A nanobody against glyoxalase

The target was a glyoxalase, or possibly one domain of it. The site was a patch of strands and loops, with one helical residue at its edge, where methionines and aromatic side chains lay among polar and charged ones. Nothing here was measured: every structure and every outcome is a prediction.

Target sequence: MDIKLELVAVPVTDVDRAKAFYERVGFHADHDVTVSEEIRFVQLTPPGSACSIALGKGLTRMAPGSLDNMQVVVEDIEEAHADLRARGIEVTEIMDMPWGSFVYFSDPDGNGWAVQQTKPRTAR

Starting nanobody: QVQLVESGGGLVQAEGSLRLSCLVSGDTSYAYSMGWYRQAPGKQREFVARIYYDGLKNYADSVRGRFTISKDNSKKTLYLQMGSLQPEDTAVYYCRLDSLGTYWGQGTQVTVSS

Residues are numbered sequentially along each chain, without an antibody scheme. The nanobody's CDR2 lay along the target's Glu90 to Met95 and Tyr104 to Ser106. CDR1 met the target's Pro98, Trp99 and Tyr104, while CDR3 reached its Asp68 and Trp99. Each round was compared with the parent sequence, the best design up to that point. Mutations always refer to the nanobody.

The first round changed tyrosine 32 to phenylalanine in CDR1, and the modelled interaction got weaker. Both rings rested against the target's Tyr104. The tyrosine hydroxyl had no evident hydrogen-bond partner on the target, so the contacts did not explain the loss.

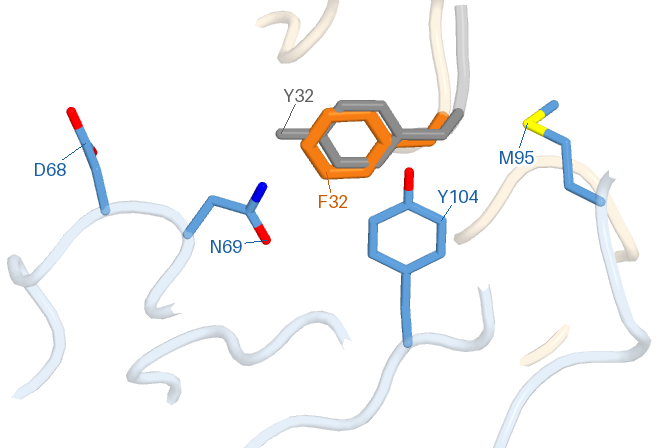
Tyrosine 32 to phenylalanine near the target's Met95 and Tyr104, with the old side chain gray, the new one orange and target residues blue. Throughout, dashed lines are the polar contacts of just the one model drawn; only those that persist from model to model count as bonds in the text.

With tyrosine 32 to leucine, the modelled interaction became much weaker. The aromatic contact with the target's Tyr104 gave way to a complex that could not be placed reliably, leaving no new contacts to interpret.

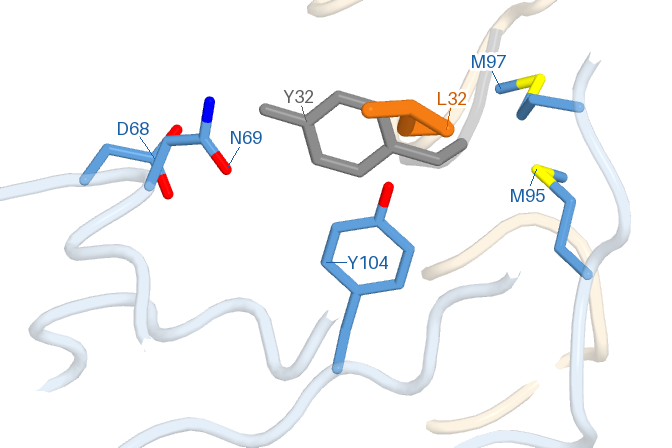
Tyrosine 32 to leucine, with the target's Met95, Met97 and Tyr104.

Round three combined arginine 50 to tyrosine with aspartate 54 to histidine, both in CDR2, and greatly weakened the modelled interaction. Arg50 had hydrogen-bonded to the target's Ser106 and the backbone of Gly110. Asp54 had touched the target's Thr92 and bonded to the backbone of Glu93, despite lying near that residue's negative charge. The variant had no dependable pose, and either mutation could have been responsible.

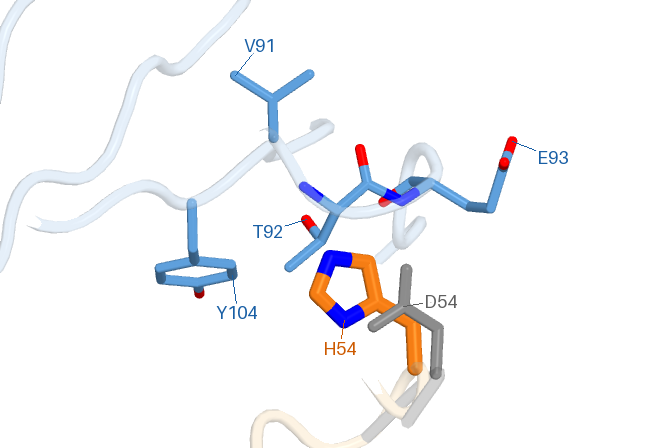
Aspartate 54 to histidine, laid onto the parent's pose beside the target's Thr92 and Glu93.

Pairing tyrosine 30 to leucine in CDR1 with arginine 50 to tyrosine also left the modelled interaction far weaker, its geometry uncertain. Tyr30 had lain against the target's Pro98 and Trp99, ring surfaces that suit an aromatic partner. The mutation shared with the previous round cast suspicion on losing Arg50, though it was never tested alone.

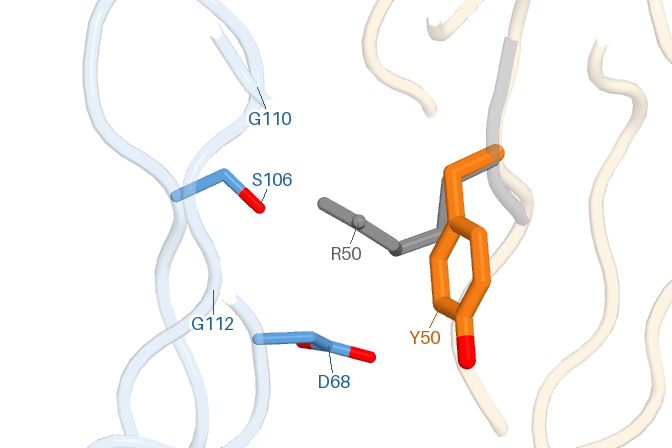
Arginine 50 to tyrosine, laid onto the parent's pose near the target's Ser106 and Gly110.

Tyrosine 32 to valine weakened the modelled interaction. The small branched side chain still reached the target's Tyr104, so merely keeping that contact was not enough to match tyrosine in this parent.

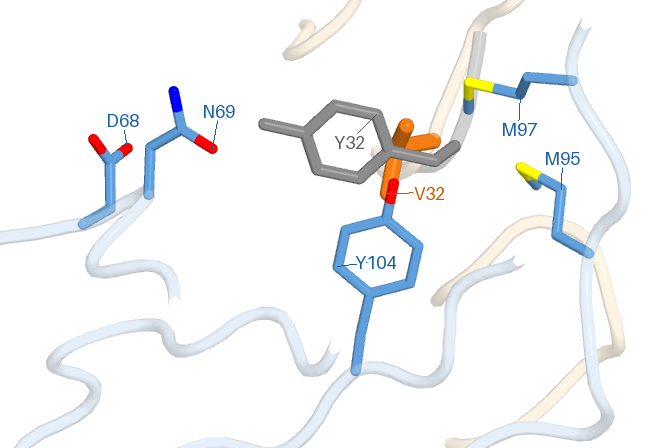
Tyrosine 32 to valine, with the target's Asn69, Met97 and Tyr104.

The next mutation, tyrosine 32 to glutamine, gave a weaker modelled interaction too. Glutamine kept the contact with the target's Tyr104, but its amide found no hydrogen bond across the interface.

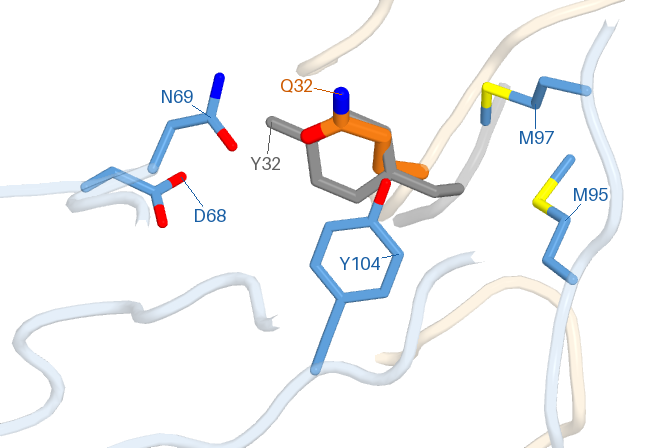
Tyrosine 32 to glutamine, with the target's Asp68, Asn69 and Tyr104.

In CDR2, leucine 56 to alanine made the modelled interaction much weaker. Leucine had covered the target's Glu90, Val91 and Thr92, and the alanine variant settled into no trustworthy pose. A lone methyl group was probably too short to cover that stretch.

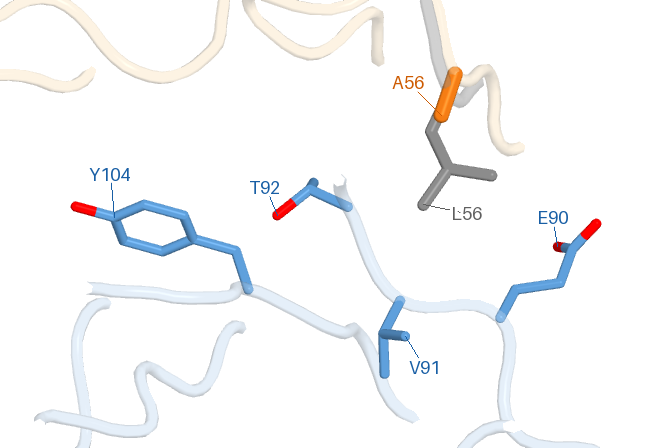
Leucine 56 to alanine, opposite the target's Glu90, Val91 and Thr92.

After leucine 56 to proline, the modelled interaction was again far weaker, with no reliable placement. Proline is nonpolar, but it curls back onto its own backbone and restricts it. Like alanine, it presumably lacked the reach to meet the target's Glu90 to Thr92.

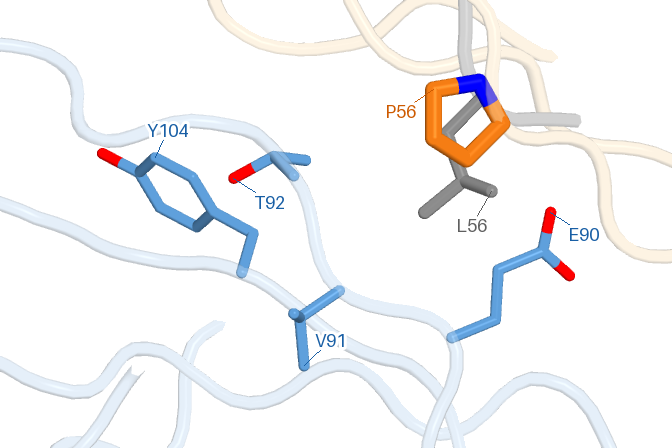
Leucine 56 to proline, opposite the target's Glu90, Val91 and Thr92.

Round nine brought together tyrosine 30 to tryptophan and, in CDR2, asparagine 58 to aspartate. The modelled interaction weakened sharply, and the pose became uncertain. A bulkier ring had replaced the one against the target's Pro98 and Trp99, and a charge had appeared where Asn58 only grazed the target's Ser106. The two effects could not be separated.

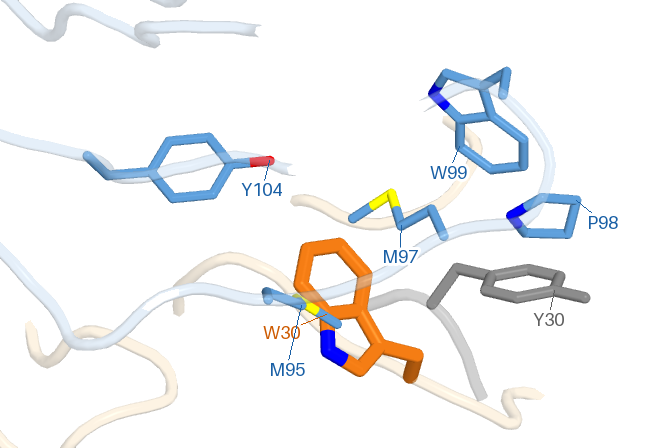
Tyrosine 30 to tryptophan, laid onto the parent's pose by the target's Pro98 and Trp99.

Changing tyrosine 53 to glycine in CDR2 produced a weaker modelled interaction. Tyrosine had nestled against the target's Thr92, Met95 and Tyr104, hydrogen-bonding to Thr92 and the backbone of Glu93 and Met95. Glycine only brushed Met95. Removing the ring and its hydroxyl together left open which had mattered.

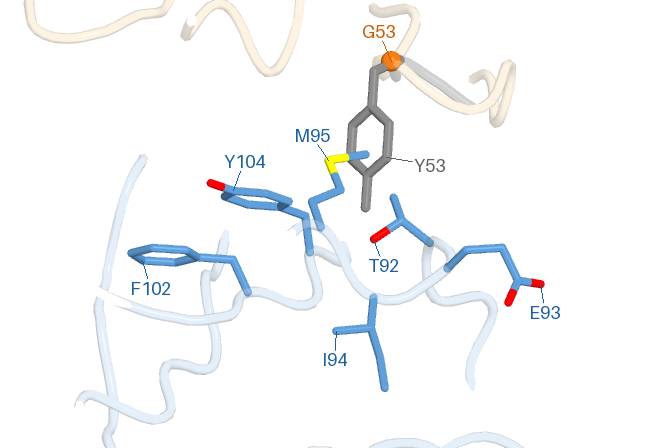
Tyrosine 53 to glycine, among the target's Thr92, Glu93, Met95 and Tyr104.

In CDR3, aspartate 98 to asparagine made the modelled interaction stronger. Aspartate had sat close to the target's Asp68, negative charge against negative charge, whereas the similarly sized neutral amide hydrogen-bonded to it. Trading repulsion for a bond likely explained the gain, even though the nanobody's Tyr52 lost its hydrogen bond to the backbone of the target's Phe105. This variant became the parent sequence.

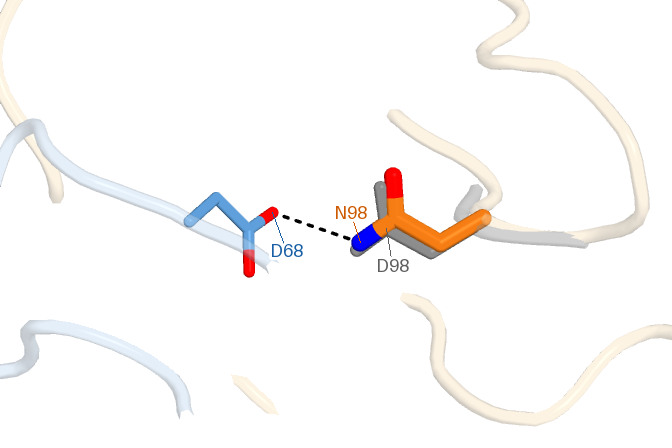
Aspartate 98 to asparagine, beside the target's Asp68.

Tyrosine 32 to leucine, repeated on the new parent, weakened the modelled interaction. This time leucine could be seen against the target's Tyr104, but other contacts slipped. The nanobody's Tyr30 and Leu100 left the target's Pro98 and Trp99, respectively, and its Tyr53 lost the bond to the target's Met95 backbone. Position 32 may therefore influence how its neighbors sit.

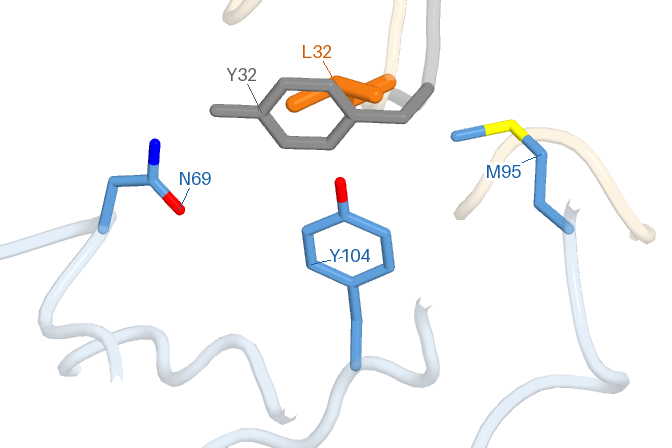
Tyrosine 32 to leucine, with the target's Asn69, Met95 and Tyr104.

With serine 29 to valine in CDR1, the modelled interaction stayed about the same. Neither side chain did more than skim the target's Met95, so the extra nonpolar surface had little to meet. The nanobody's Tyr52 regained its bond to the target's Phe105 backbone without evident benefit, and the parent sequence was retained.

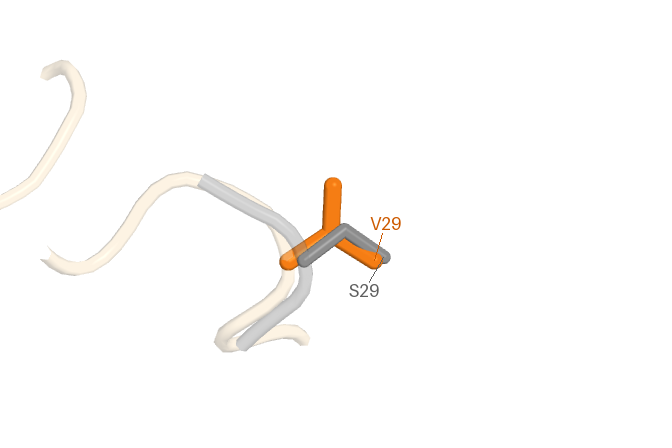
Serine 29 to valine, with no target residue close enough to be drawn.

Tyrosine 32 to isoleucine left the modelled interaction essentially unchanged. Isoleucine touched the target's Met97 as well as Tyr104, perhaps offsetting the loss of the bond from the nanobody's Tyr53 to the target's Met95 backbone. An aromatic ring was apparently dispensable here, but the mutation was not kept.

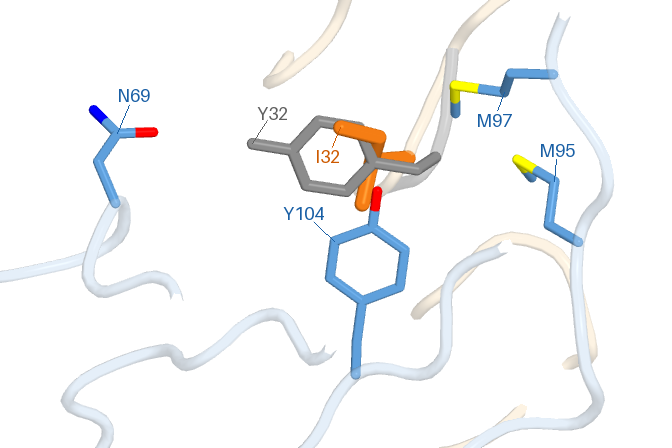
Tyrosine 32 to isoleucine, with the target's Met95, Met97 and Tyr104.

Round fifteen changed tyrosine 53 to phenylalanine, and the modelled interaction grew stronger. The ring stayed against the target's Thr92, Met95 and Tyr104 while the tyrosine's hydrogen bonds disappeared, and the nanobody's Tyr52 recovered its bond to the target's Phe105 backbone. Taken with the glycine result, this suggested that the ring was the useful part. A buried hydroxyl must shed its water, and its bonds may not have repaid that cost. Phe53 joined Asn98 in the parent sequence.

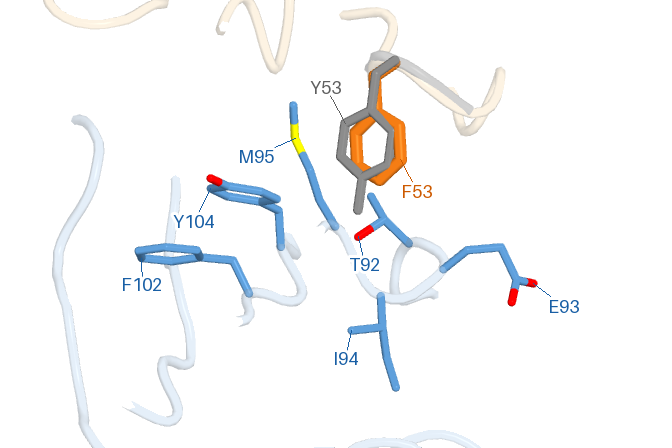
Tyrosine 53 to phenylalanine, among the target's Thr92, Glu93, Met95 and Tyr104.

On this parent, tyrosine 32 to phenylalanine made no appreciable difference to the modelled interaction, and tyrosine stayed. Phenylalanine now reached the target's Met97 as well as Tyr104. Both substitutions that matched tyrosine had touched Met97, which hinted at its value, although the parent had also changed since the first round.

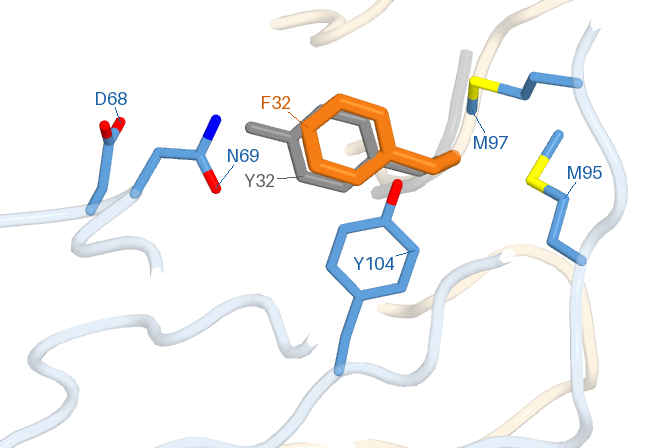
Tyrosine 32 to phenylalanine, with the target's Met95, Met97 and Tyr104.

Together, leucine 56 to methionine and asparagine 58 to valine strengthened the modelled interaction. Methionine, long and flexible, covered the target's Glu90, Val91 and Thr92 as leucine had. Asn58, by then hydrogen-bonded to the target's Ser106, gave way to a valine that simply leaned against it. A closer nonpolar fit may have helped, but neither mutation could be credited alone.

The gain came despite changes elsewhere. The nanobody's Gln44 and Tyr52 lost their bonds to the backbone of the target's Arg61 and Phe105, respectively, and its Asp61 came near the like charge of the target's Asp109. Both mutations entered the parent sequence.

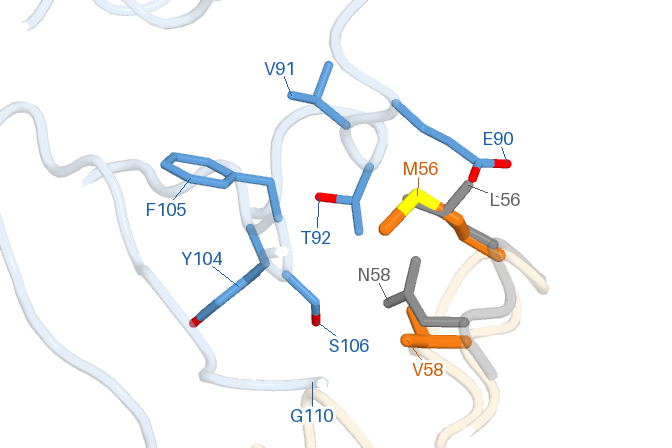
Leucine 56 to methionine and asparagine 58 to valine, with the target's Glu90, Val91, Thr92 and Ser106.

Tyrosine 52 to valine with phenylalanine 53 to tryptophan, both in CDR2, left the modelled interaction much weaker and no credible pose. Tyr52 had lain against the target's Thr92 and Tyr104 and bonded to Ser106, while Phe53 fitted among the target's Thr92, Glu93, Met95 and Tyr104. Valine could have left a gap, or tryptophan could have crowded the site.

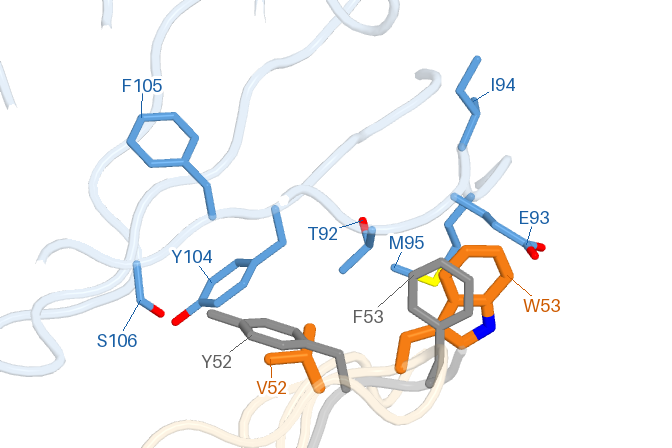
Tyrosine 52 to valine and phenylalanine 53 to tryptophan, with the target's Thr92, Met95, Tyr104 and Ser106.

When arginine 50 to asparagine was combined with phenylalanine 53 to tyrosine, the modelled interaction got far weaker. The short asparagine made no lasting contact where arginine had bonded to the target's Ser106 and Gly110 backbone. Tyr53 restored its earlier hydrogen bonds, but round fifteen had already favored phenylalanine. Both mutations may have contributed, and every variant lacking Arg50 had fared badly, always alongside a second mutation.

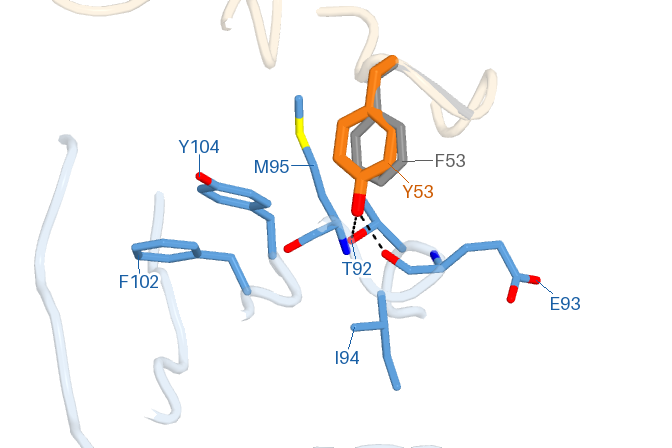
Phenylalanine 53 to tyrosine, among the target's Thr92, Glu93, Met95 and Tyr104.

The best design overall came from round seventeen and carried Phe53, Met56, Val58 and Asn98. Its modelled interaction was much stronger than that of the starting nanobody, and its interface was predicted with confidence.

Final nanobody: QVQLVESGGGLVQAEGSLRLSCLVSGDTSYAYSMGWYRQAPGKQREFVARIYFDGMKVYADSVRGRFTISKDNSKKTLYLQMGSLQPEDTAVYYCRLNSLGTYWGQGTQVTVSS

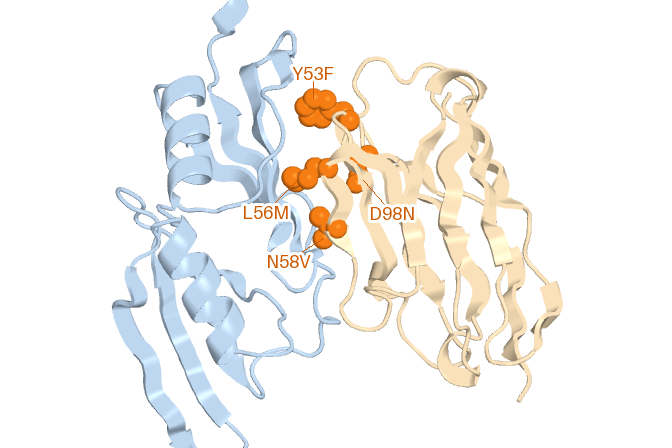
The final complex, with the target pale blue, the nanobody pale orange and the side chains that differ from the start as orange spheres.

For this target, the predictions favored a binder centered on CDR2. They preferred phenylalanine at 53 against the target's Thr92, Met95 and Tyr104, and a long nonpolar side chain at 56 across the target's Glu90 to Thr92, with methionine there paired with valine at 58. In CDR3 they favored a neutral hydrogen-bonding amide at 98 facing the target's Asp68. Nothing bettered tyrosine at 32, although isoleucine and phenylalanine matched it in later parents.

On less direct evidence, the predictions supported keeping the nanobody's Arg50 and Tyr52 for their bonds around the target's Ser106, Tyr30 against the target's Pro98 and Trp99, and Asp54 beside the target's Glu93 backbone. The salt bridges from the nanobody's Arg96 and Asp61 to the target's Asp68 and Arg17 persisted but were never tested. The predictions argued against a negative charge at 98, glycine at 53, alanine or proline at 56, and leucine, valine or glutamine at 32. Nor did they reward hydrogen bonds for their own sake, since at 53 a plain ring did better without them.